An arginine on one of the target's strands, its positive charge set beside a run of acidic residues, is the most distinctive feature of this site. The target is an FAD-binding FR-type domain-containing protein from Burkholderiales, and the binder is a 90-residue minibinder. Every structure and binding effect described here comes from computation, not measurement.

Target: MTDIDQYAVRLLSRTTIAQDTVAFEIERPENFAFEAGQFVSIQLLDFEAPSDGSDDGERMLSIASAPHDQNLTVAVRMRDSAFKKHLAAAPIGAEGLSLGLSPAMGDFVLPEGELQPVVMVAGGIGITPFYSMLRDLQQRVANGQAVPAVTLLYGNRSLELAAWRDELNALVSSVPSLRVVHVISEETVANPVARSGFIDAQLIQDEVQDWMGSRYFIVGPTAMVAALQDCLDTCGVPPEQVTIEFFAGY

Starting binder: GKEELKEKLREAMKIFVEKPGRGNLEEKLFMREVMKEFIQKAEDPKKLNKVIARKVKEKKVDPDNIDAMFKIFLEAMAELGELELIDLPI

Computed backbone of the complex, before any changes:
Amino acid sequence: MTDIDQYAVRLLSRTTIAQDTVAFEIERPENFAFEAGQFVSIQLLDFEAPSDGSDDGERMLSIASAPHDQNLTVAVRMRDSAFKKHLAAAPIGAEGLSLGLSPAMGDFVLPEGELQPVVMVAGGIGITPFYSMLRDLQQRVANGQAVPAVTLLYGNRSLELAAWRDELNALVSSVPSLRVVHVISEETVANPVARSGFIDAQLIQDEVQDWMGSRYFIVGPTAMVAALQDCLDTCGVPPEQVTIEFFAGY
Amino acid sequence: GKEELKEKLREAMKIFVEKPGRGNLEEKLFMREVMKEFIQKAEDPKKLNKVIARKVKEKKVDPDNIDAMFKIFLEAMAELGELELIDLPI
Repeated sequence: MTDIDQYAVRLLSRTTIAQDTVAFEIERPENFAFEAGQFVSIQLLDFEAPSDGSDDGERMLSIASAPHDQNLTVAVRMRDSAFKKHLAAAPIGAEGLSLGLSPAMGDFVLPEGELQPVVMVAGGIGITPFYSMLRDLQQRVANGQAVPAVTLLYGNRSLELAAWRDELNALVSSVPSLRVVHVISEETVANPVARSGFIDAQLIQDEVQDWMGSRYFIVGPTAMVAALQDCLDTCGVPPEQVTIEFFAGY
Repeated sequence: GKEELKEKLREAMKIFVEKPGRGNLEEKLFMREVMKEFIQKAEDPKKLNKVIARKVKEKKVDPDNIDAMFKIFLEAMAELGELELIDLPI
């Protein structure tokens, strides 16, 4: 048992949302507050850890649901790990598997009230904090609040791996200042469905009107994050305009 | 600066060695943040990240597992000779 305050919550549902990608809906505690972009720790409470120490039954996962949603959603790229196998086989619903849930953590959040243009760069399952952010912005627009212009550059190896592709495309209709650009690296796709290739400086300059003056939020495989940091630095984007997160999207 | 980051790594390695998979949430968060900062400030981040990604794939590590990723991170640093530059007592 950890020394950190945690909630006991139920696993409510699981849904395959893309190739090898599962969203888990988790009971939200009554007083659970979070900002879009934050993550939680999820702990398996009845878990027999492998004797070789390969899996401690705990994961830090970005919240993909919005702050106004009734329940919490996290999503993972499925791997052959004891943790993920356990969740995949567990009971769901009102009598679903009981999990330990930490308070929300992290500072990967959009600044409150800022209208500077935002570029979100997501690789693979790194989309999760951005999905939360975009659904939060949708709610703000519905409430008559001003939101920044957002360009989402969403990279995947294939269209089948792109979690929430249809939902993201639909958000464009409800968030007028949102643009979504899918970038697919391991197959040829037709415009305007997606761009073929990788997210690079040229794509950013082509798709983002004020790319030099934009705030950048980058989440994905560490190789992608490092390459984009280097690219933006070389292009002269100040490092204080670039915010990154690791460990999503491997 | 550099000396502060090296001291953080020494502390994170101590947790990893003494409490494998058994650190509390605060300790695991610390290990995660130290790893992130070291990767961001590496002399050659692209090279370090390539080795990490290769090892994750080869060993079929779940990248959402902090202890497993910390192990991969240390192995990658060792492979690149960067761990000895930290002058660690292990």

Each candidate carries binder mutations and is compared with the parent sequence, the best design so far.

## Candidate 1: L25P and L29E

With L25P and L29E, computed binding goes down sharply. Binder Leu29 lies against the target's Phe39, Met60 and Met105, whereas glutamate keeps only Phe39. Pro25 trades target Ile4 for Ser102 and Met105. A charge on a hydrophobic patch and a proline in helix 2 are both plausible causes.

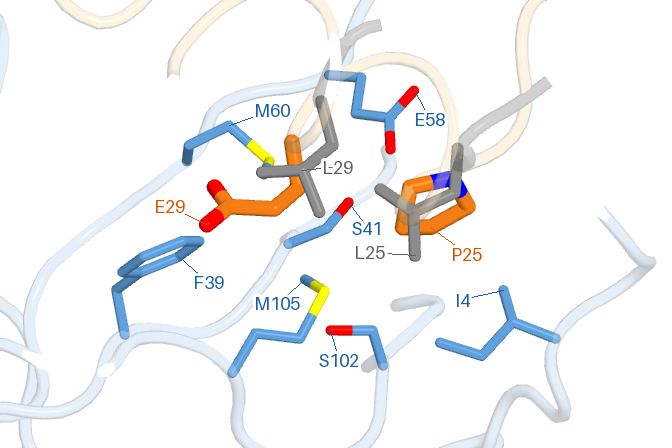
L25P and L29E near target Phe39, Ser41, Met60 and Met105, with old side chains gray, new ones orange and target residues blue. Throughout, dashed lines are the polar contacts of just the one model drawn; only those that persist from model to model count as bonds in the text.

## Candidate 2: K28L and D62P

K28L with D62P ranks far worse, and the complex cannot be placed with confidence. In the parent sequence, Lys28 forms salt bridges with target Asp56 and Glu58, and Asp62 with target Arg59 and Lys84. Neither replacement is charged, so lost charge pairing may be responsible.

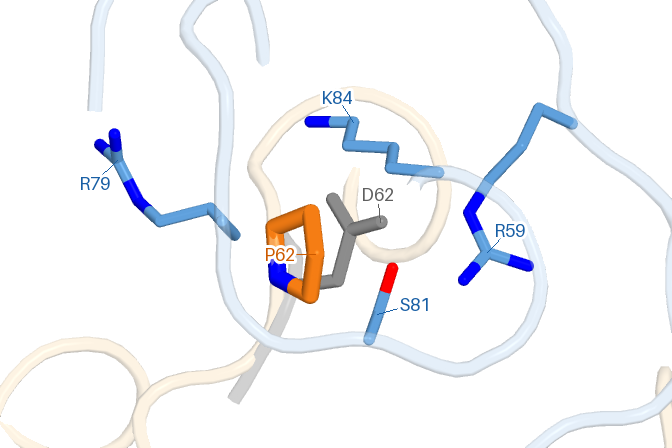
D62P, laid onto the earlier pose, beside target Arg59, Arg79, Ser81 and Lys84.

## Candidate 3: N49F and N65Y

The N49F and N65Y candidate is predicted to bind far worse, and its position on the target is uncertain. Binder Asn49 normally rests on target Thr222 and Ala226, and Asn65 on target Arg59. Either aromatic ring could be too bulky for its place.

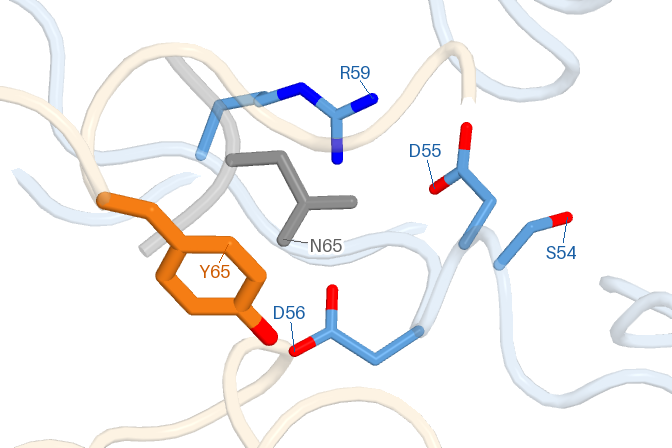
N65Y, superimposed on the earlier pose, near target Ser54, Asp55, Asp56 and Arg59.

## Candidate 4: I39M and D67P

I39M and D67P make computed binding go up, and both are carried forward. Binder Ile39 touches target Phe246, while the longer, flexible methionine reaches Thr222. Binder Asp67 sits close to the target's Asp56, which the neutral proline only grazes. Relief of that repulsion, the new packing or both may account for the gain.

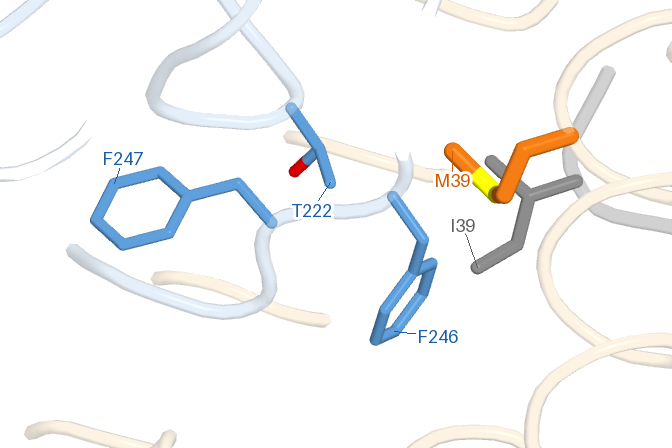
I39M with target Thr222, Phe246 and Phe247.

## Candidate 5: P45R and K46L

Adding P45R and K46L gives a candidate that ranks better and becomes the parent sequence. Where binder Pro45 touched target Ala226, arginine lies along Gln229 and forms salt bridges with Asp230 and Asp233. Leu46 covers target Ala226 as well as Ala227, which lysine already touched. Together they seem to suit a target helix with adjoining nonpolar and acidic patches.

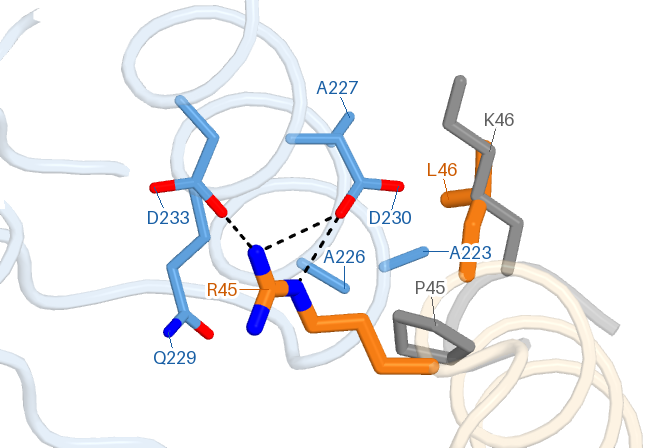
P45R and K46L facing target Ala226, Ala227, Gln229, Asp230 and Asp233.

## Candidate 6: L25K and R45K

L25K with R45K leaves computed binding about level, so the parent sequence stays. Binder Lys25 keeps leucine's contact with target Ser41 and adds hydrogen bonds to Asp3 and Gln6 and a salt bridge to Glu58. Lys45, however, loses arginine's salt bridges. The effects may cancel, or both may be small.

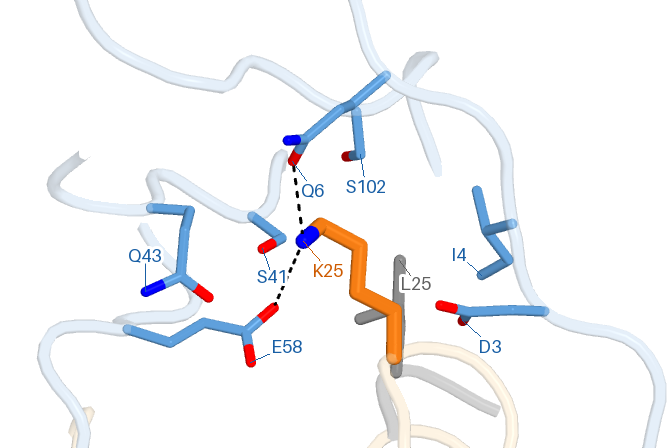
L25K among target Asp3, Gln6, Ser41 and Glu58.

## Candidate 7: L25I and R32A

The pair L25I and R32A ranks about the same and is not kept. Binder Ile25 extends beyond target Ser41 to Ile4, Met60 and Met105. Ala32 still touches target Phe247 but gives up Phe39 and the salt bridge to Glu245. Arg32 thus appears dispensable, at least alongside this extra hydrophobic packing.

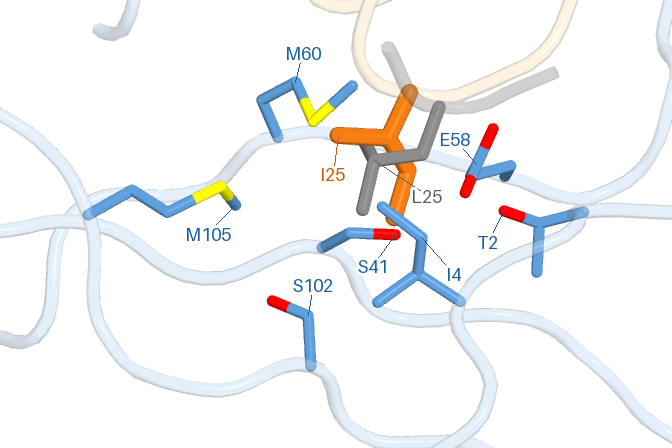
L25I with target Ile4, Ser41, Met60 and Met105.

## Candidate 8: R45Y and K50P

A candidate carrying R45Y and K50P is expected to be a weaker binder. Tyr45 retains target Gln229 but forms no salt bridges, and Pro50 loses lysine's faint contact with target Ala223. Since R45K shed the same bridges without an overall penalty, the proline may be distorting helix 3; binder Leu46 also leaves its alanine partners.

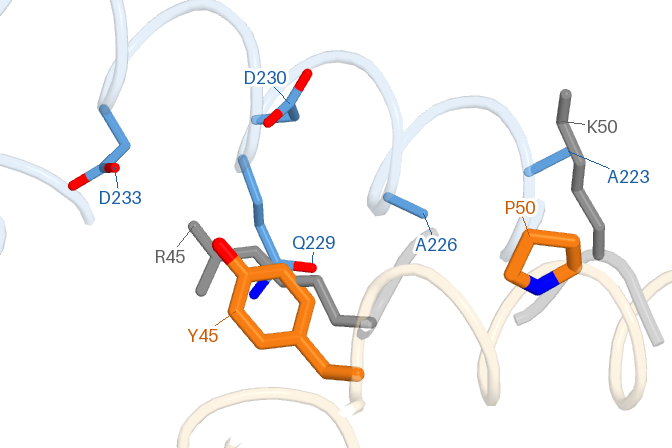
R45Y and K50P opposite target Ala223, Gln229, Asp230 and Asp233.

## Candidate 9: R22E and N65V

Computed binding goes down with R22E and N65V. Binder Arg22 only brushes target Asp56, and glutamate makes no lasting contact. Val65 sits against target Asp55 and Arg59 but cannot replace asparagine's hydrogen bond to the Ser54 backbone. Nearby binder Asp62 loses its contacts with Arg79, Ser81 and Lys84, which suggests a disturbed loop.

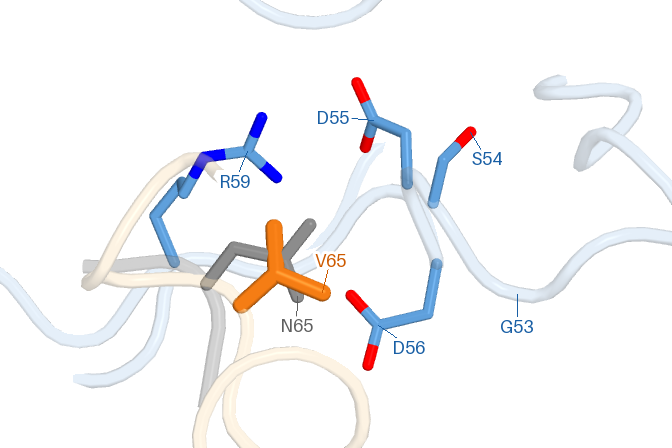
N65V beside target Ser54, Asp55 and Arg59.

## Candidate 10: R32Q and A53E

R32Q together with A53E ranks worse. Gln32 loses arginine's hold on target Phe39, Glu245 and Phe247, and binder Met35 and Met39 also leave Phe247. Glu53 hydrogen-bonds to the backbone of target Ala223, which alanine scarcely reached. Because R32A was tolerated, the missing salt bridge is an incomplete explanation; reduced cover of Phe247 may contribute.

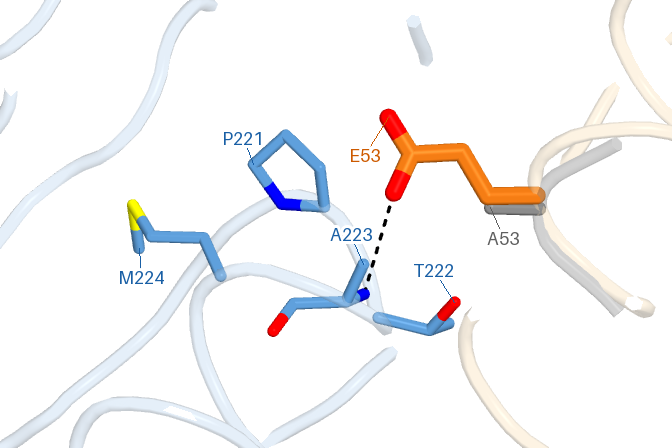
A53E next to target Thr222 and Ala223.

## Candidate 11: L25E and D64N

L25E combined with D64N is predicted to bind far worse. Binder Glu25 hydrogen-bonds to target Gln6 but brings a negative charge close to Glu58, a likely source of repulsion. Asn64 stays against target Arg59 and Leu61, yet loses aspartate's salt bridges to Arg59 and Lys84. This candidate alone cannot separate the two effects.

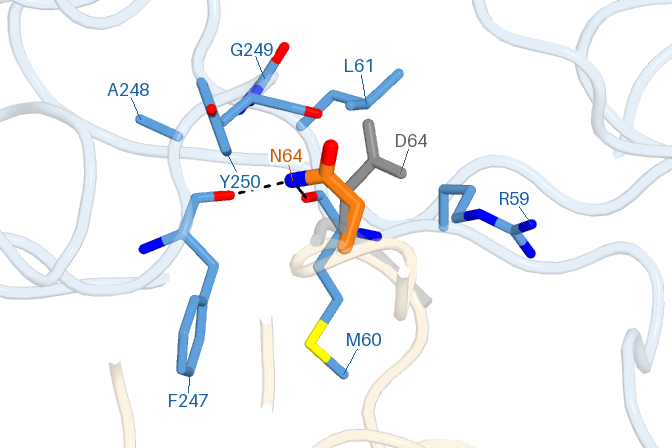
D64N with target Arg59, Met60, Leu61 and Phe247.

## Candidate 12: G21R and N65H

With G21R and N65H, the design ranks worse. Binder Gly21 skims target Gly53 and Asp56, while arginine finds no stable partner. His65 remains on target Arg59 but hydrogen-bonds to Asp56 instead of the Ser54 backbone. Asparagine may fit this spot best, though losing glycine's flexibility could also matter.

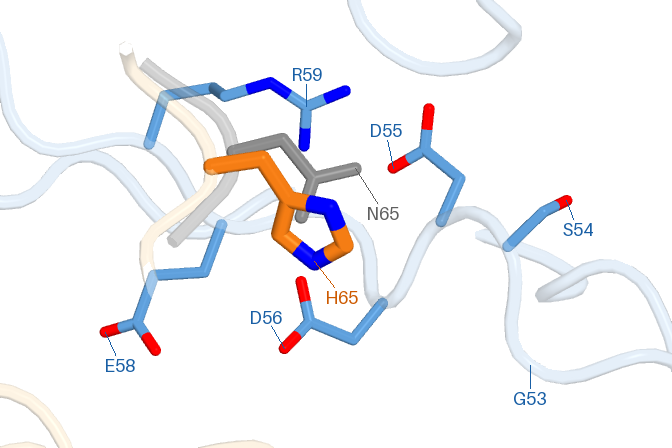
N65H near target Ser54, Asp56 and Arg59.

## Candidate 13: P63E and P67A

P63E and P67A leave the ranking essentially unchanged and are not adopted. Binder Pro63 rests on target Tyr250, whereas glutamate lies on Phe247. Ala67, like proline, hardly meets target Asp56, so neutrality may matter more here than the ring. Binder Asn65 loses its bond to Ser54, suggesting that bond is not essential.

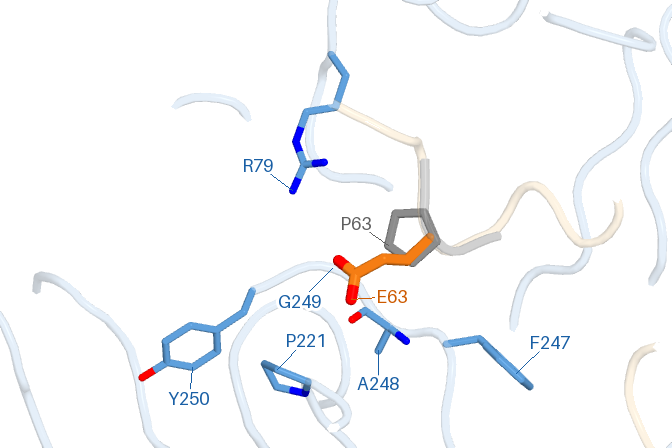
P63E beside target Phe247 and Tyr250.

## Candidate 14: R45K and P63E

R45K paired with P63E is predicted to bind about as well as the parent sequence, which is retained. Binder Lys45 again keeps target Gln229 without the salt bridges. Glu63 now touches both Phe247 and Tyr250 of the target and hydrogen-bonds to Thr222 and the Tyr250 backbone, but these additions bring no net gain.

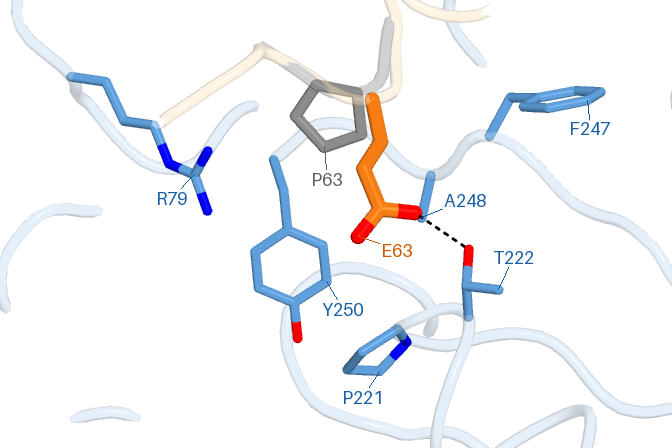
P63E with target Thr222, Phe247 and Tyr250.

## Candidate 15: R32K and D64N

Computed binding holds roughly steady with R32K and D64N, and neither is carried forward. Binder Lys32 preserves the salt bridge to target Glu245 while exchanging Phe39 and Phe247 for Met60. Asn64 loses its salt bridges but keeps the backbone hydrogen bond to target Met60. This tolerance points to L25E as the likelier cause of candidate 11's decline.

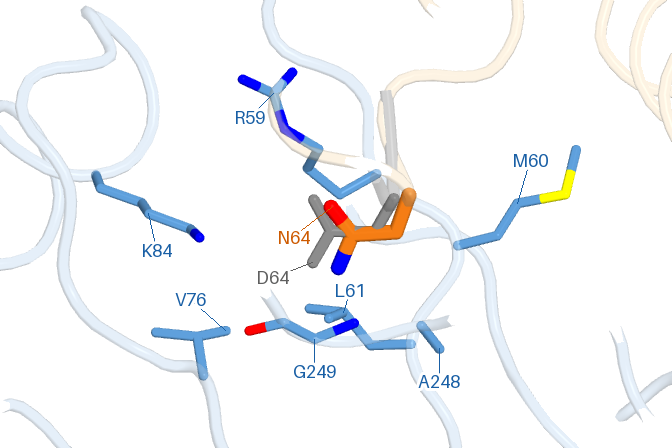
D64N beside target Arg59, Met60 and Lys84.

## What the predictions favor

The best design is candidate 5, which carries I39M, P45R, K46L and D67P. It ranks far better than the start, and its predicted interface is confident.

Final binder: GKEELKEKLREAMKIFVEKPGRGNLEEKLFMREVMKEFMQKAEDRLKLNKVIARKVKEKKVDPDNIPAMFKIFLEAMAELGELELIDLPI

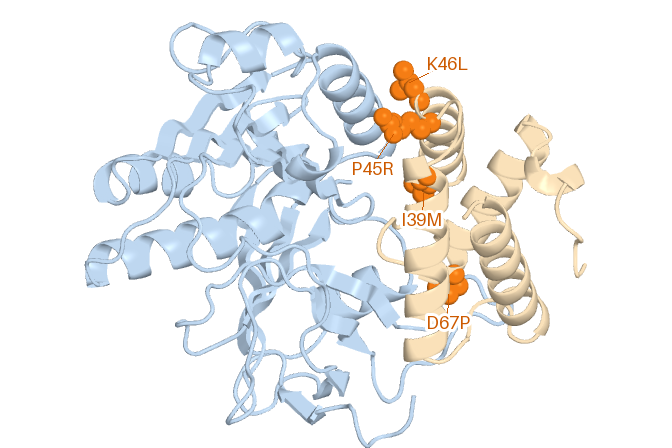
The final complex, with the target pale blue, the binder pale orange and side chains that differ from the start as orange spheres.

Because mutations came in pairs, single-position preferences remain inferences. On binder helix 2, the predictions favor hydrophobic side chains: Leu29 against target Phe39, Met60 and Met105, and Met35 and Met39 against Phe247. Binder Lys28 meets the target's Asp56 and Glu58, and Lys36 meets Glu245. On helix 3, the preferred arrangement is arginine or lysine at 45, leucine at 46 over the target's alanines, and a compact Asn49.

In the binder's loop, the models favor Asp62 facing target Arg59, Arg79 and Lys84, with asparagine at 65. Positions 32, 63 and 64 allow some variation, and 25 accepts leucine, isoleucine or lysine. The predictions argue against negative charge at 25, 29 or 67, proline at 25, 50 or 62, and aromatic rings at 49 or 65.